The surface this binder covers is the face of a β-sheet and its neighboring loops on an Lrp/AsnC family transcriptional regulator from Actinomycetota. Tyrosine, leucine and isoleucine side chains give it a largely hydrophobic center, bordered by charged residues and proline-containing loops. The binder, a 63-residue miniprotein, lays its second and third helices across this surface.

Target sequence: MERTYILVQTSLGKAASAAALVSGIQGVVRSDDVTGPYDVIVTAEAESVHLLGQIVARIQAVEGVTRTHACPVPKGHRHGNGGHVGLDPSAECEG

Starting binder sequence: SIEDLIRELYRLIEEVPPHLRGLFREMVEAAKLYEGQPREQRQWLEIIRDILRGQIAKQRAAQ

All effects on binding described here are estimated from modeled structures, and none has been tested by experiment. Each step edits the best design so far, and edits carry forward only when the result is superior. Residues belong to the binder unless marked as the target's.

The first step, L20->S/I51->R, gives a large predicted loss. Originally L20 rests against target D32, and I51 sits among target L7, V34, P37, Y38 and I41. The edited binder cannot be placed reliably, so its contacts are unknown. Burying a charged arginine in that hydrophobic patch is a plausible cost, though shrinking L20 may also matter.

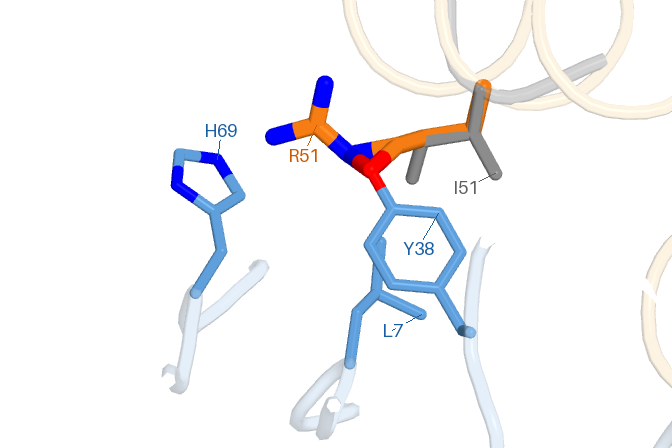
I51->R near target L7, Y38 and H69, with the old binder overlaid on the new pose; old side chains are gray, new ones orange and target residues blue. Throughout, dashed lines are the polar contacts of just the one model drawn; the description keeps to bonds found in a majority of the models.

A30->E/K58->M underperforms in silico. Position 30 leaves target V73 for target Y5 and the binder shifts, while M58 keeps the lysine's contact with target T35. A long, charged glutamate may fit poorly where alanine meets a valine.

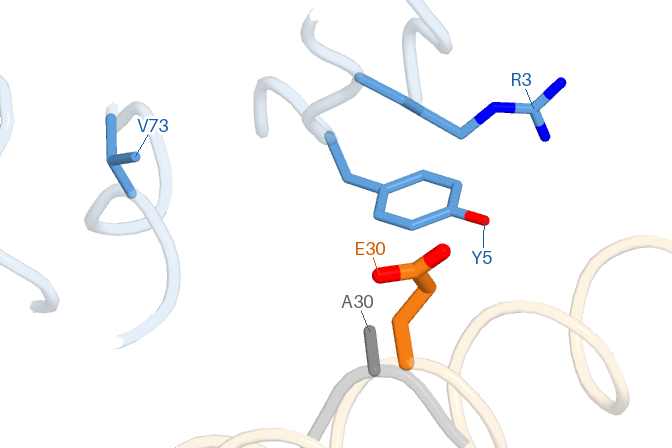
A30->E with target R3, Y5 and V73.

L20->R/L23->I is inferior by the score. R20 trades the contact with target D32 for a hydrogen bond to the backbone of target D33, and I23 keeps target Y5 and I41 but loses target D32. H19 also loses its backbone hydrogen bond to target R30, and A30 parts from target V73, suggesting that helix 2 sits less well.

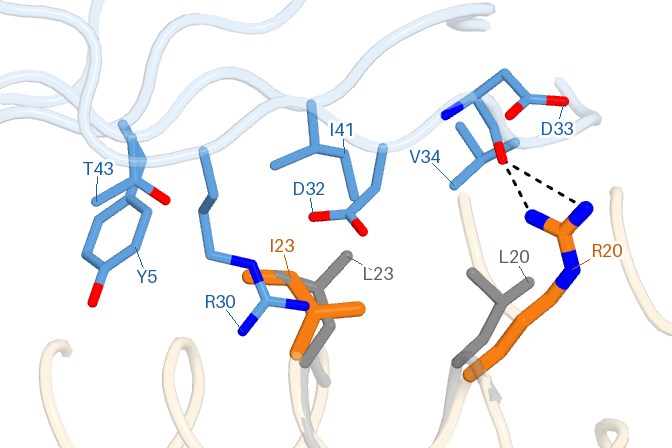
L20->R/L23->I near target Y5, D32, D33 and I41, with the old binder overlaid on the new pose.

W44->F/Q55->T brings a large predicted gain. On helix 3, F44 retains the tryptophan's contact with target C71 but gives up target Y5, while T55 hydrogen-bonds to the backbone of target T35 as glutamine does. Smaller side chains may seat the helix more comfortably, but neither edit can be credited alone. Both carry forward.

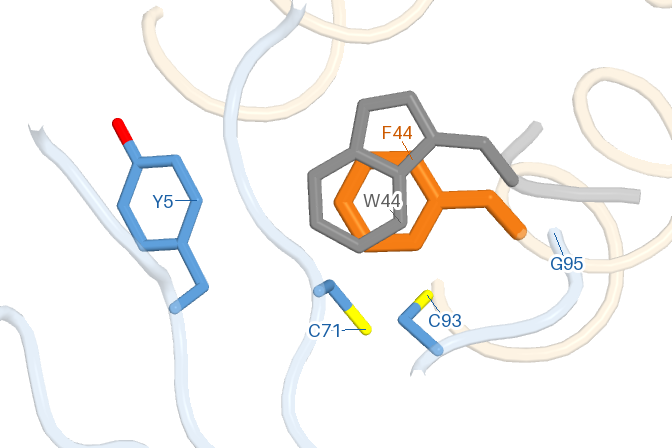
W44->F with target Y5, C71, C93 and G95.

With L33->I/Q41->S, the design underperforms in silico. L33 touches target P74 and H77, whereas I33 reaches only the proline, and A30 loses target V73 even as Y34 gains packing against target P72. Position 41 makes no lasting contact either way. Isoleucine's branch near the backbone may suit this part of helix 2 poorly.

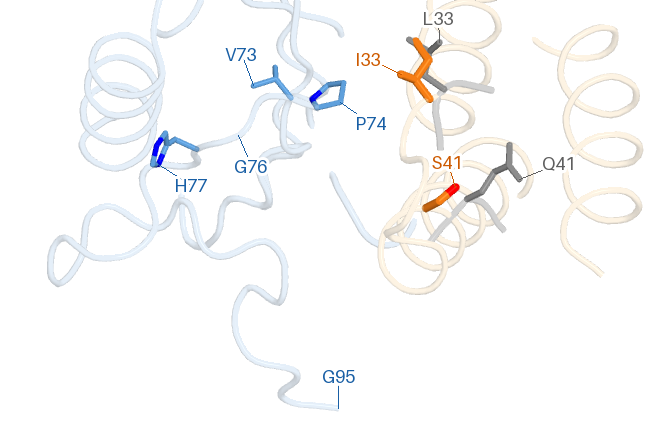
L33->I/Q41->S with target V73, P74 and H77.

L23->T/M27->W is far inferior by the score. T23 abandons target Y5, D32 and I41 to hydrogen-bond with target R30. W27 spreads beyond methionine's partners, target Y5 and I41, and hydrogen-bonds to target T43. Yet A30 loses target V73 and I51 loses target I41, so the bulky ring may win its contacts at its neighbors' expense.

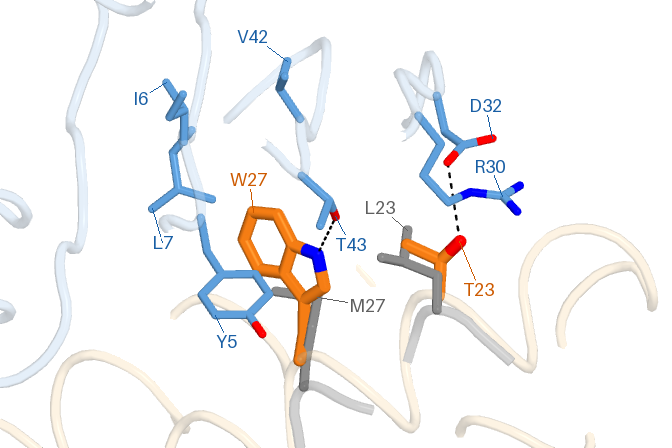
L23->T/M27->W with target Y5, L7, R30, D32 and T43.

E14->P/E40->A outperforms the best design so far in silico, and both edits are kept. Neither position 14 in helix 1 nor position 40 in helix 3 holds onto the target, before or after, so contacts do not explain the gain. Removing negative charge or altering the binder's own conformation could contribute.

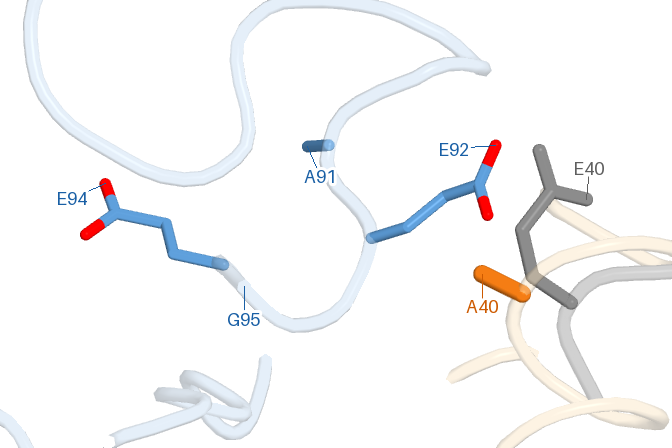
E40->A with target A91, E92, E94 and G95.

Q37->M/E46->R leaves the score about level and is set aside. Loop residue 37 goes from grazing target P89 to grazing target P74, while position 46 stays out of steady contact with either charge.

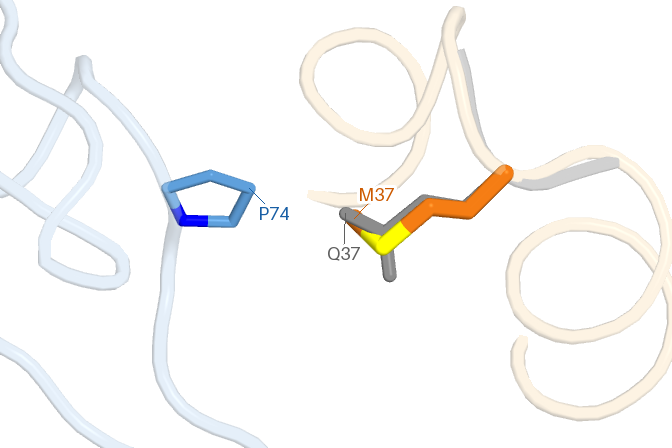
Q37->M near target P74, with the old binder overlaid on the new pose.

E3->R/K58->A makes little predicted difference. Position 3 has no regular partner on the target, and A58 still touches target T35. The lysine's length and charge therefore seem dispensable.

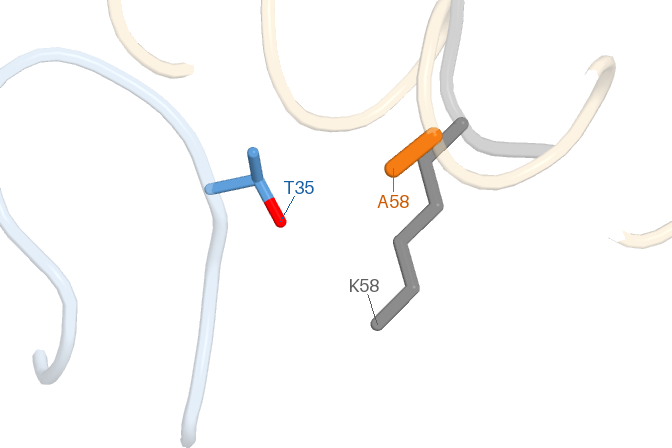
K58->A beside target T35.

L9->A/Q43->E is superior by the score and carries forward. Position 9 remains outside the interface, and position 43 only brushes target H69 in either form. The new contacts appear elsewhere: Y34 settles against target P72, and Q37 against target L87. This suggests an indirect benefit, perhaps a small adjustment in how the binder sits.

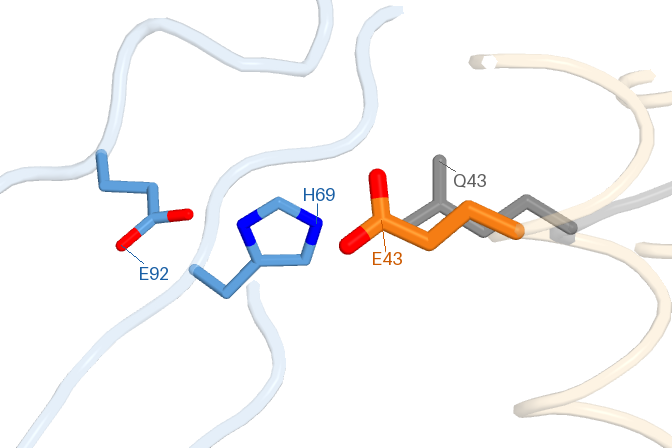
Q43->E with target H69 and E92.

E35->D/I51->T is roughly neutral in silico. T51 keeps target V34 but loses target P37 and I41, Q37 slips off target L87, and position 35 still has no stable contact. Threonine, branched like isoleucine and uncharged, appears tolerable despite its shorter reach.

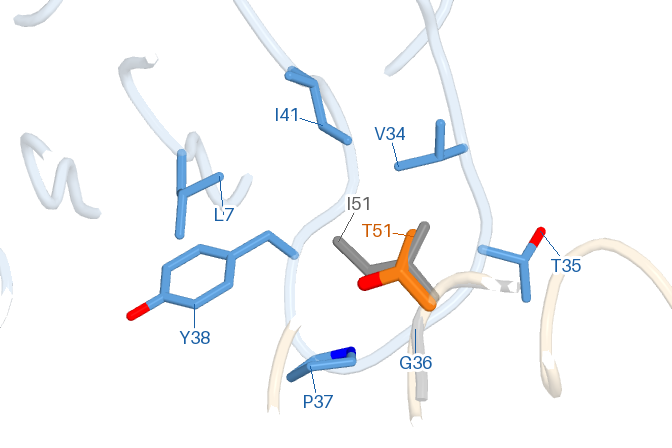
I51->T with target L7, V34, P37, Y38 and I41.

A9->G/Q37->M yields neither a clear predicted gain nor a loss. Position 9 stays off the target, while M37 adds target P74 to the existing contact with target L87. F44 picks up target Y5, but Y34 stops packing against target P72, and these changes may offset each other.

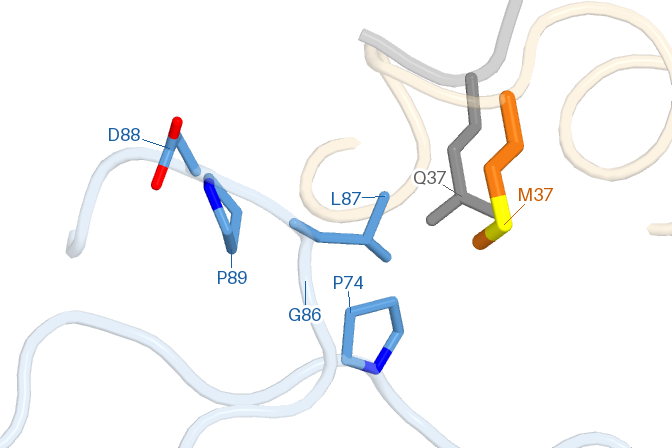
Q37->M with target P74, L87 and P89.

E35->P/G54->S underperforms by a wide margin in silico. Where glycine only skims target T35, S54 presses against it and hydrogen-bonds to both it and the backbone of target G36. However, T55's hydrogen bonding rearranges, A30 and Q37 lose target V73 and L87, and E43 comes near the like-charged target E94. Serine may crowd a close approach, or P35, though not in steady contact, may distort the binder's loop. Extra hydrogen bonds need not improve a design.

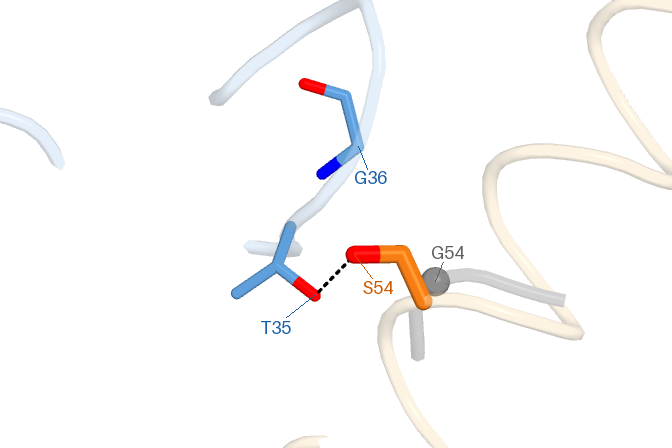
G54->S beside target T35 and G36.

L33->Q/I51->L roughly ties with the best design so far by the score. Q33 keeps target P74 and adds target H77, while L51 adds target G36 and Y38 to isoleucine's contacts. Q37 loses target L87. Both edited sites seem to allow some variation, although the wider contact brings no advantage.

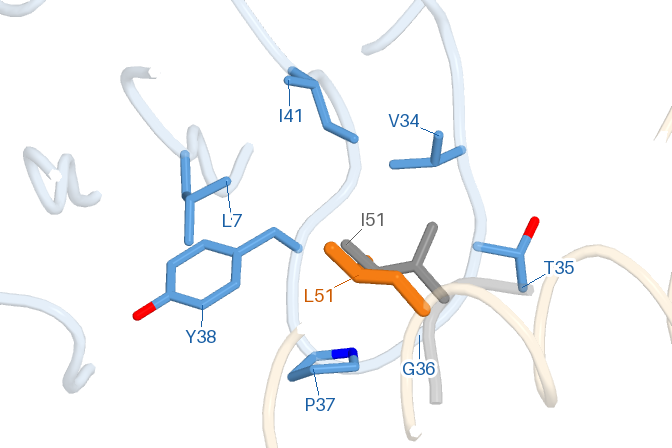
I51->L with target V34, G36, P37, Y38 and I41.

L23->Q/Y34->I produces a large predicted loss. Q23 turns from target Y5, D32 and I41 toward target R30 and T43, hydrogen-bonding to the latter. I34 hardly reaches target P72 and P74 and cannot replace tyrosine's hydrogen bond to the backbone of target P72. Helix 2 probably loses support at both sites.

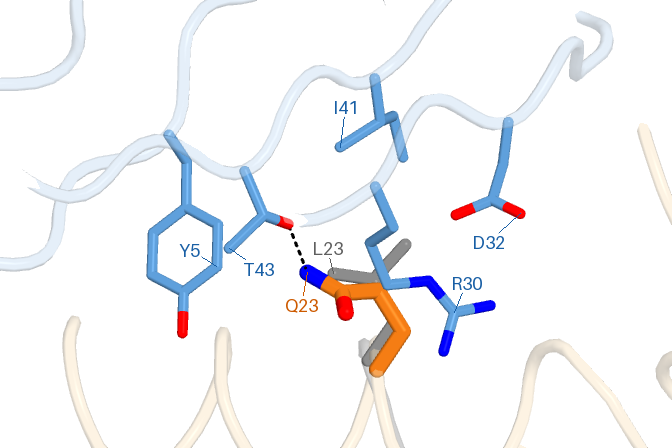
L23->Q with target Y5, R30, D32, I41 and T43.

After L20->E/G54->N, the design is far inferior by the score. E20 leaves target D32 for target V34 and T35, and N54 meets target P37. The binder shifts: H19 loses its hydrogen bond, L23 loses target Y5, and E26 moves its salt bridge from target R3 to target R30. Repulsion between E20 and target D32, crowding at position 54, or both could drive this.

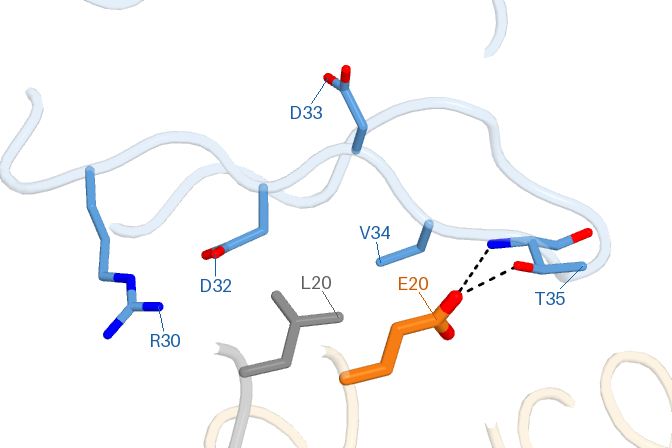
L20->E with target R30, D32, V34 and T35.

L23->I/F44->V registers a predicted loss. Isoleucine at 23 again misses target D32, and V44 touches target H69 in place of target C71. Although E26 gains a hydrogen bond to target Y5, I47 and I51 lose target L7 and I41 respectively, which suggests that helix 3 fits the sheet more loosely.

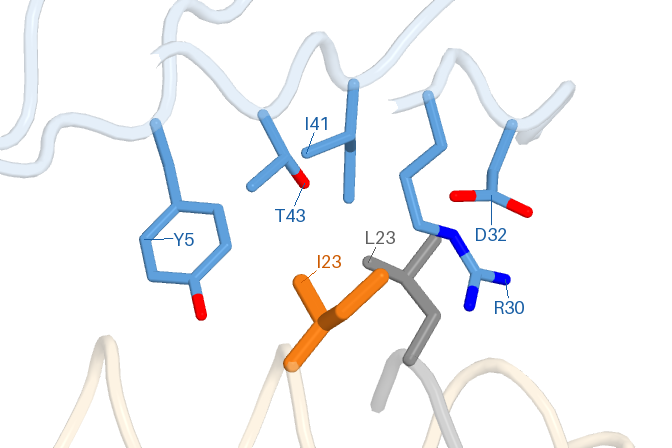
L23->I with target Y5, D32 and I41.

Q37->N/T55->I performs about the same in silico. The shorter N37 loses target L87, and I55 exchanges the hydrogen bond to target T35 for hydrophobic contact with target V34. E26 gains a hydrogen bond to target Y5. The polar contact at 55 thus appears replaceable.

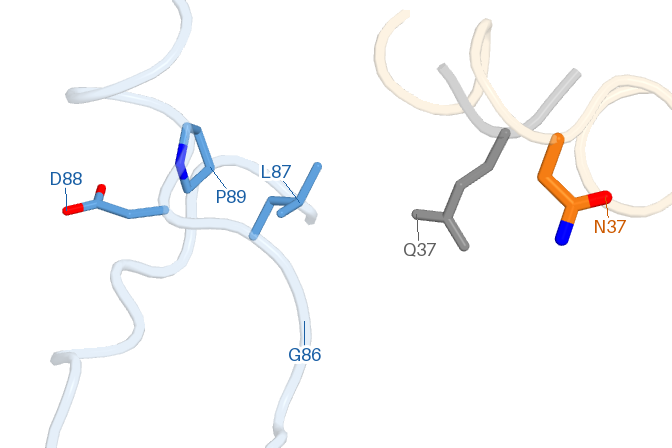
Q37->N with target G86, L87, D88 and P89.

The best design overall carries L9->A/E14->P/E40->A/Q43->E/W44->F/Q55->T. It is far superior to the start by the score, and its interface is predicted with confidence.

Final binder sequence: SIEDLIREAYRLIPEVPPHLRGLFREMVEAAKLYEGQPRAQREFLEIIRDILRGTIAKQRAAQ

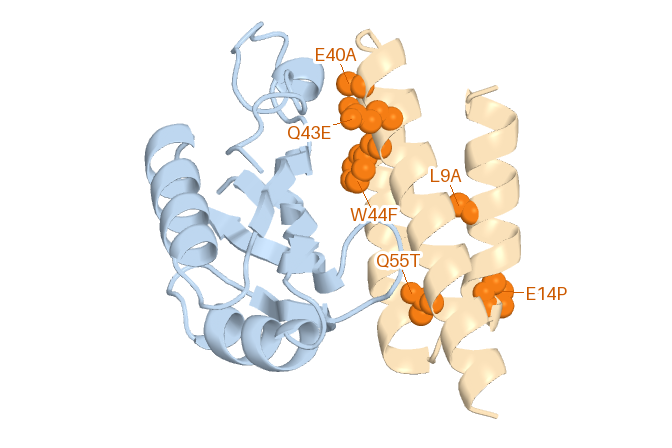
The final complex, with the target pale blue, the binder pale orange and side chains that differ from the start as orange spheres.

For this target, the predictions favor a hydrophobic center of moderate bulk: L23, F24 and M27 over the patch around target Y5 and I41, with I47 and I51 covering target L7 and the loop from V34 to Y38. Position 51 also accepts leucine or threonine. At the rim, the favored design keeps L20 against target D32, a small A30 against target V73, and Y34 against target P72 and P74, along with H19's backbone hydrogen bond and E26's salt bridge to target R3. Phenylalanine at 44 is favored together with threonine at 55, where isoleucine also appears to serve. Positions 37 and 58 are permissive, and edits outside the interface can help.

The predictions disfavor replacing L20 or L23, enlarging M27, A30 or G54, putting arginine at 51, and removing the aromatic ring at 34 or 44. Each warning rests on paired edits, so individual blame is uncertain. Overall, they favor keeping both helices seated on the sheet over adding contacts that disturb that fit.